# Nanobody substitutions at the CopC interface

The target was CopC, a periplasmic copper homeostasis protein from Burkholderiales.

Target sequence: MKNLLTLSTLALATSLATSPAFAHAKLQSSNPADGAALATAPTELRLKYNEPVEIAMSSIKLIGPGNAAVVTDKIAADPRDDKALVQPLPKLAPGEYRVQWNTMGRDGHHTKGEIRFTVK

Starting nanobody (VHH) sequence: QVQLQESGGGLVQPGGSLRLSCAASGSTVSKGVVGWYRQTPGNQRELVATIFIDGYRHYADSLKGRFTISRENAENTVYLQMNSLKPEDTAIYYCKYTELDPDGGFVDYWGQGTQVTVSS

Numbering is sequential along each chain. The site on CopC comprised two stretches of strand and loop, E54 to K61 and N102 to T111, where M57 and M104 offered a hydrophobic patch amid polar and charged residues. All structures and changes in binding were computed, not measured. Each design was built on the running best and compared with it.

## Around the methionine patch

The first design carried E99->L in CDR3, where the glutamate only grazed target M57. The substitution was predicted to be neutral for binding and was not kept. Leucine also just brushed M57, so its hydrophobicity probably found little to bury.

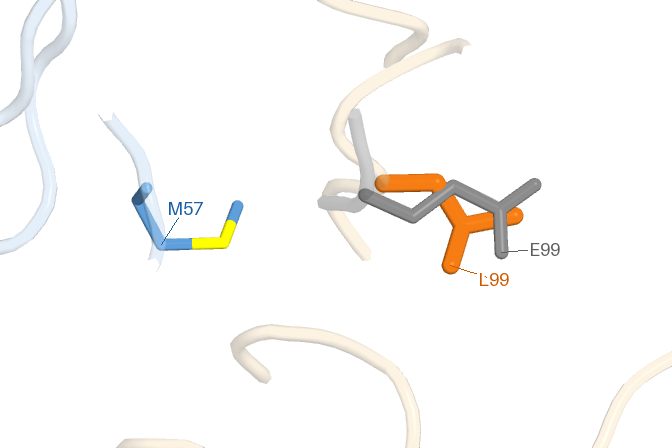
E99->L beside target M57, with the old side chain gray, the new one orange and target residues blue. Throughout, dashed lines are the polar contacts of just the one model drawn; the discussion ignores those that don't recur across predictions.

F106->W enlarged a CDR3 ring that lay against target M57, N102, T103, M104 and H110. The computed verdict was a large loss. No reliable pose emerged, possibly because the indole was too bulky for this space.

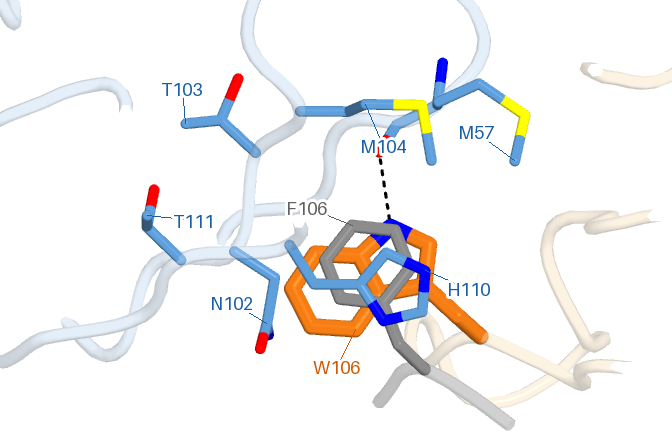
F106->W among target M57, N102, T103, M104 and H110.

V33->I added a carbon to a CDR1 residue resting on target M57 and M104. With it in place, predicted binding fell sharply. Isoleucine kept both contacts and binder D54 gained a salt bridge to target R106, but binder L47, T50 and F52 all lost hold of target D107. The extra bulk may have shifted the nanobody on the site.

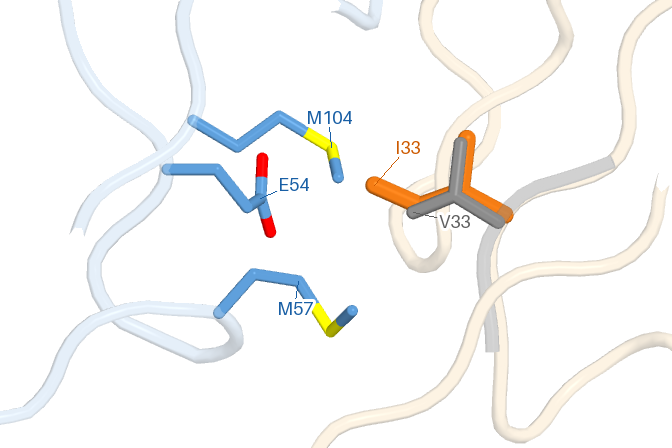
V33->I beside target E54, M57 and M104.

V33->Y/F52->E changed the same valine along with a CDR2 phenylalanine that touched target E54, M104, R106, D107 and G108. The modelled complex was likely far looser than with the running best, still the starting design. No pose could be trusted; crowding by tyrosine and repulsion between glutamate and the target's acids were both plausible causes.

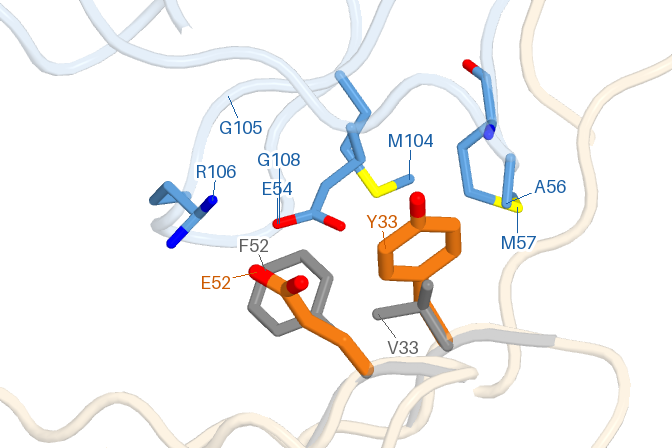
V33->Y/F52->E laid onto the earlier pose, near target E54, M57, M104 and R106.

## CDR2 and CDR3 along the target's R106 loop and adjoining strands

F52->Q/Y56->W replaced that phenylalanine and a CDR2 tyrosine that leaned on target R106. The pair was predicted to benefit binding and became the running best. Q52 touched target E54 and hydrogen-bonded to the backbone of target G105 and R106, while W56 stayed against R106. Binder T50 traded its hydrogen bond with target D107 for packing. An amide probably suited the loop's exposed backbone, although this design alone could not apportion the gain.

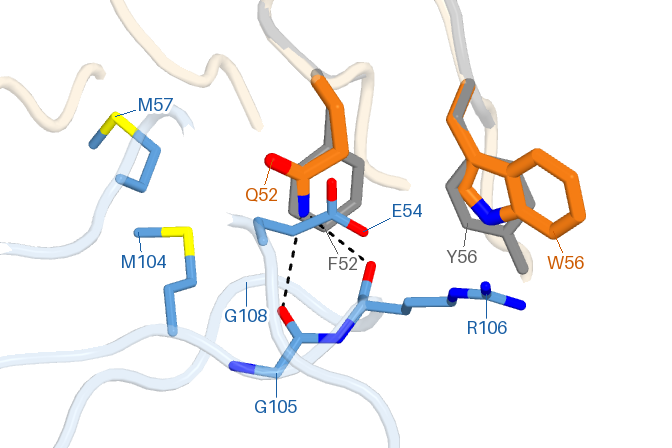
F52->Q/Y56->W near target E54, G105 and R106, with the old binder laid onto the new pose.

Q52->T/D108->Q altered the new glutamine and a CDR3 aspartate that hydrogen-bonded to target H110. The prediction came back as a heavy loss. T52 touched target E54 and R106 without the backbone bonds, and Q108 scarcely reached H110. The missing hydrogen bonds at either position could have been responsible.

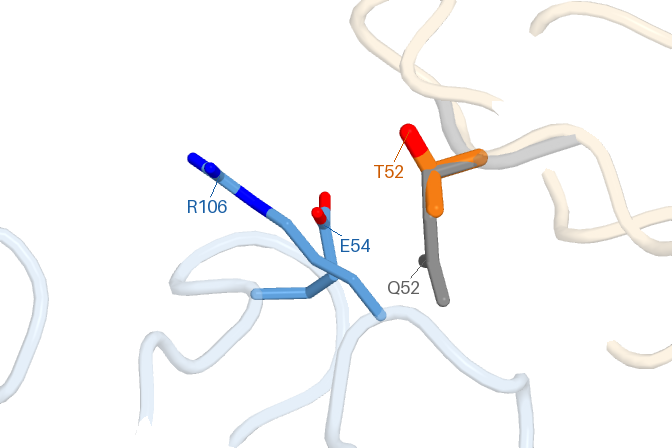
Q52->T beside target E54 and R106, with the old binder laid onto the new pose.

H58->K changed a CDR2 histidine that sat against target D107. With lysine in place, computed binding dropped steeply. K58 still touched D107 but formed no salt bridge, and the contacts did not explain the drop.

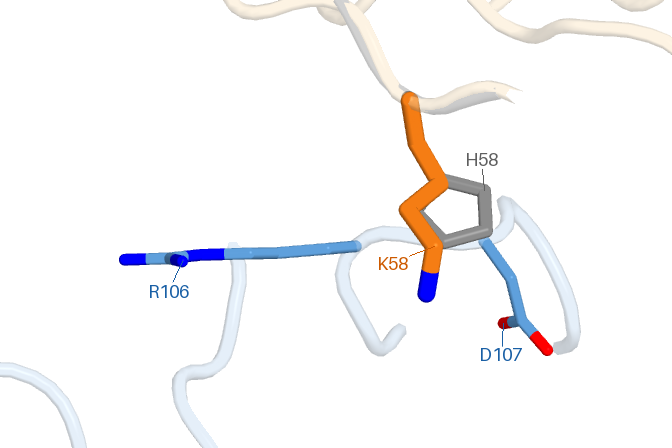
H58->K beside target R106 and D107, with the old binder laid onto the new pose.

T50->D/L100->I replaced a CDR2 threonine touching target D107 and a CDR3 leucine touching target M57. The resulting complex was expected to be much looser than with the running best. It had no dependable pose. The new aspartate may have repelled D107, or isoleucine's branching near the backbone may have fitted M57 poorly.

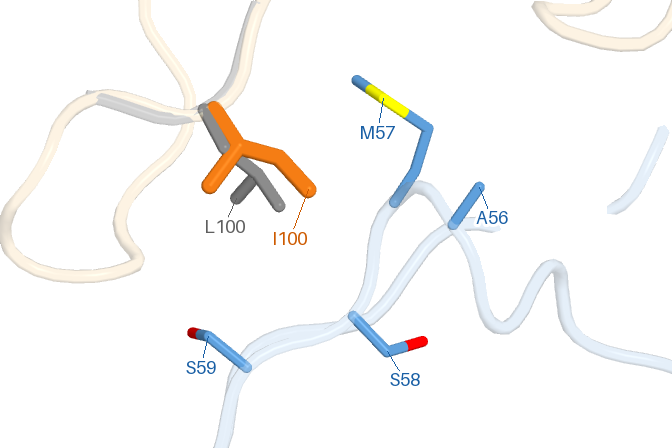
L100->I laid onto the earlier pose, near target A56, M57, S58 and S59.

F106->L removed the aromatic ring lodged between target M57, N102, T103, M104 and H110. In the prediction, this mutant looked like a step backward. Leucine kept all those contacts except N102. Binder K96 gained a backbone hydrogen bond to target G108, while binder Q52 lost its bond to target G105. A branched chain probably matched this surface less well than a flat ring of moderate size.

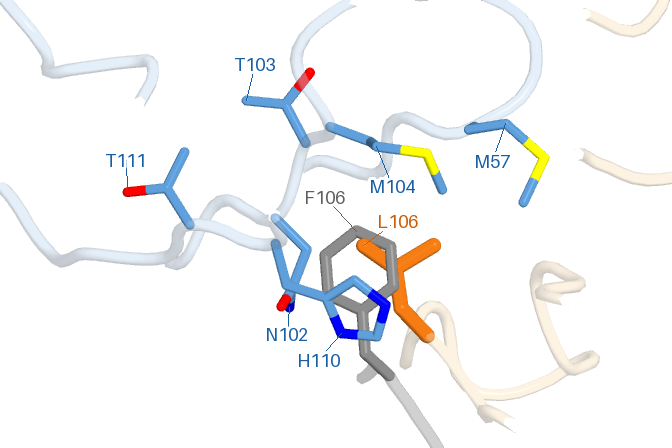
F106->L among target M57, N102, T103, M104 and H110.

H58->R put another cation in place of the histidine next to target D107. It was predicted to be strongly detrimental to binding, and gave no reliable pose. Together with the lysine result, this suggested that histidine's compact shape mattered more than a charge complementary to D107.

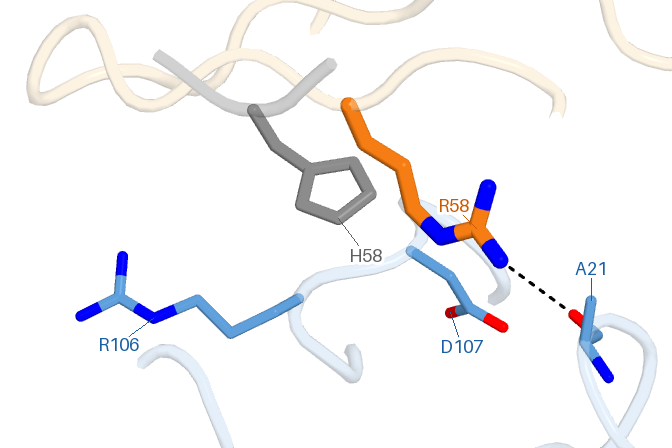
H58->R near target R106 and D107.

W56->T shrank the CDR2 side chain that covered target R106. The computed verdict was a loss. Threonine made no lasting target contact, and binder Q52 and H58 lost their links to target G105 and D107, respectively. New hydrogen bonds from binder Y37 and K96 to the target backbone apparently did not compensate. A broad aromatic face probably suited the arginine, though this did not show tryptophan to be better than the original tyrosine.

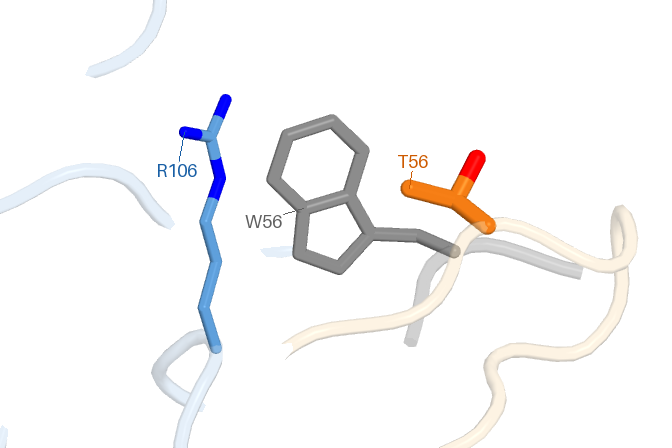
W56->T beside target R106.

F106->H placed a smaller, polar ring where phenylalanine met target M57, N102, T103, M104 and H110. With histidine there, predicted binding rose, and this design became the running best. H106 no longer touched M104 but kept N102, T103 and H110 and hydrogen-bonded to the backbone of M57. Binder T98 also came to rest on M57. Imidazole seemed to preserve the flat fit while adding a bond that phenylalanine could not make.

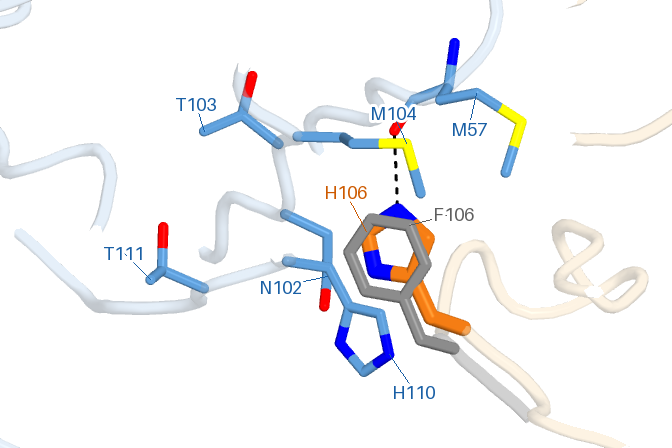
F106->H among target M57, N102, T103, M104 and H110.

G104->N/H106->V replaced that histidine and a CDR3 glycine whose backbone hydrogen-bonded to target S59 and N102. The modelled complex was likely far looser than with the running best. N104 had no stable target contact, and V106 retained only target N102 and H110. The loop may have needed glycine's backbone freedom, histidine's ring and hydrogen bond, or both.

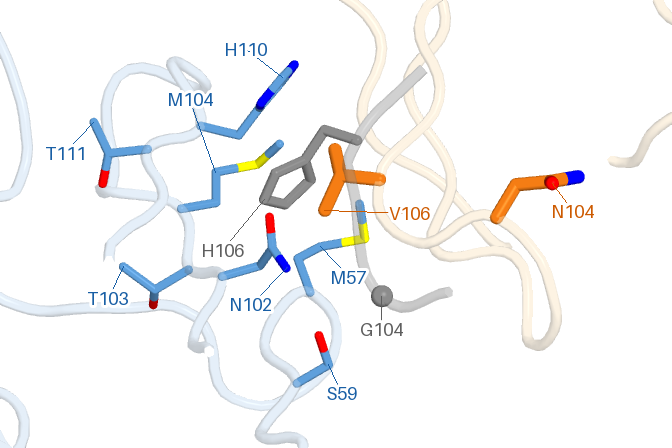
G104->N/H106->V near target M57, S59, N102 and H110.

Q52->F restored the starting residue where glutamine touched target E54 and bonded to the backbone of target G105 and R106. This mutant looked like a long step backward in predicted binding. Phenylalanine touched target E54, M104, R106 and G108 without hydrogen bonds, and binder T50 and D108 lost their packing on target D107 and H110. As a single change, it showed that Q52 mattered in its own right, probably by satisfying the loop's backbone.

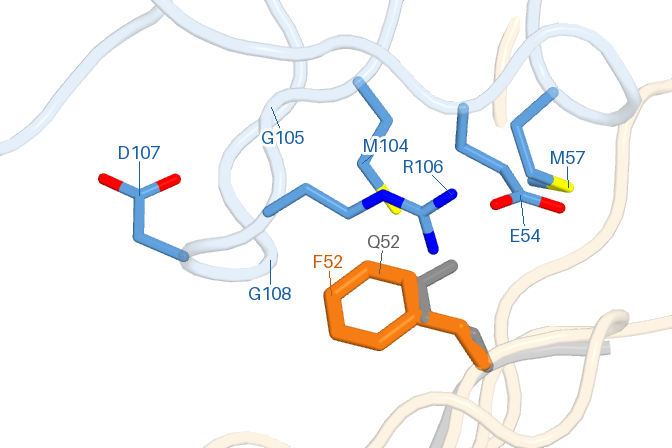
Q52->F near target E54, M104, G105, R106 and G108.

## The target's M57 to K61 stretch and its surroundings

V33->Y/I53->A enlarged the valine on target M57 and M104 and trimmed a CDR2 isoleucine that also touched M57. The pair was predicted to be very detrimental to binding, and no credible pose was found. Both designs containing Y33 fared badly, consistent with crowding, but neither isolated it, and lost packing from I53 could also have contributed.

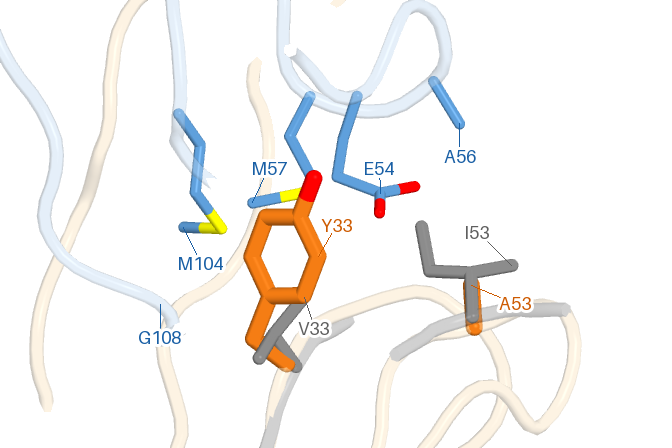
V33->Y/I53->A laid onto the earlier pose, near target E54, M57 and M104.

H58->N/L100->S put smaller polar residues in place of the histidine on target D107 and the leucine on target M57. The computed result was a large loss. The pose was too uncertain to assign contacts, but reduced packing at either position was a reasonable explanation.

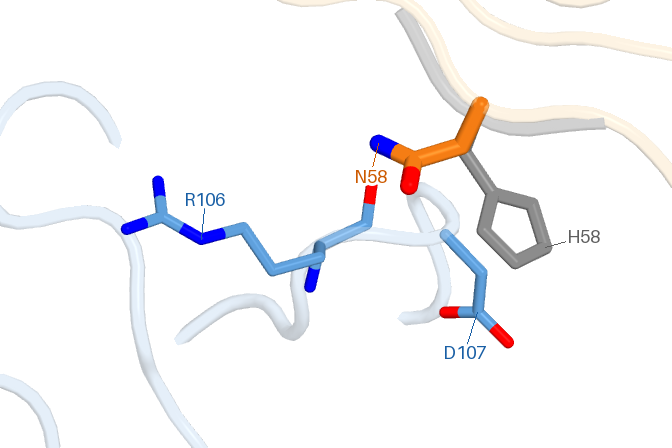
H58->N laid onto the earlier pose, beside target R106 and D107.

G105->D gave a side chain to a CDR3 glycine that only skimmed target N102. With aspartate in place, predicted binding rose, and the substitution was kept. D105 formed a salt bridge with target K61, and binder framework residue L47 settled against target D107. The gain probably came from pairing charges at a previously underused position.

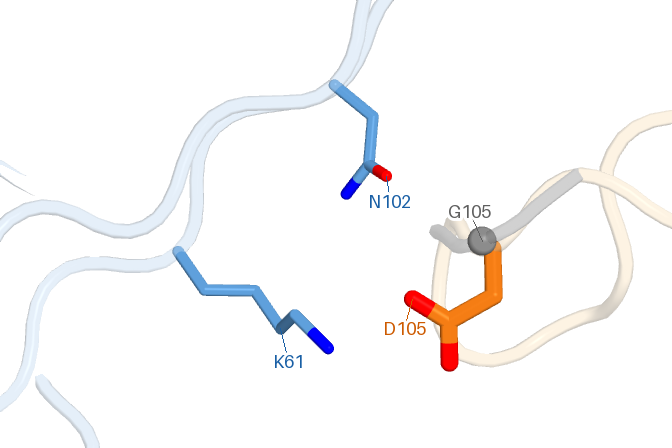
G105->D beside target K61 and N102.

## The whole interface

The best design overall carried F52->Q/Y56->W/G105->D/F106->H. It was predicted to bind far better than the starting nanobody, and its interface was modelled with confidence.

Final sequence: QVQLQESGGGLVQPGGSLRLSCAASGSTVSKGVVGWYRQTPGNQRELVATIQIDGWRHYADSLKGRFTISRENAENTVYLQMNSLKPEDTAIYYCKYTELDPDGDHVDYWGQGTQVTVSS

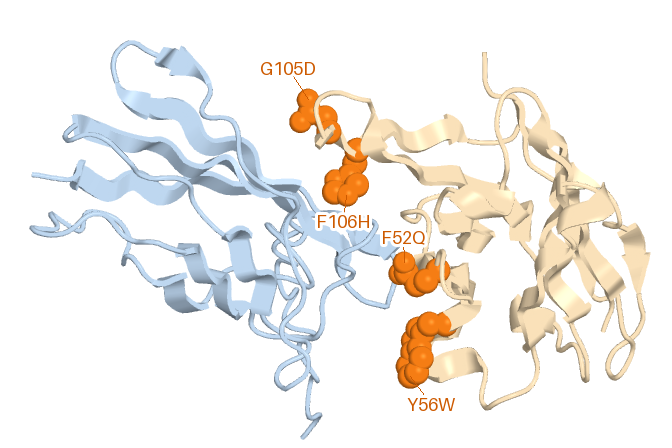
The final complex, with CopC pale blue, the nanobody pale orange and the side chains that differ from the start as orange spheres.

The predictions favored a binder that covered target M57 and M104 with modest side chains, here V33, I53, T98 and L100, and surrounded them with well-placed polar contacts. In CDR2, they favored glutamine at 52 to bond with the target's loop backbone, an aromatic residue at 56 against target R106, and histidine at 58 beside target D107, which binder T50 also engaged. In CDR3, they favored aspartate at 105 facing target K61 and a compact, hydrogen-bonding ring at 106. Binder G104 and D108 supplied further hydrogen bonds, although, like T50, I53 and L100, they were changed only in pairs, and T98 was never varied.

The predictions argued against added bulk at binder position 33, phenylalanine at 52, a small side chain at 56, long cations at 58 despite the neighboring acid, and an oversized ring or aliphatic chain at 106.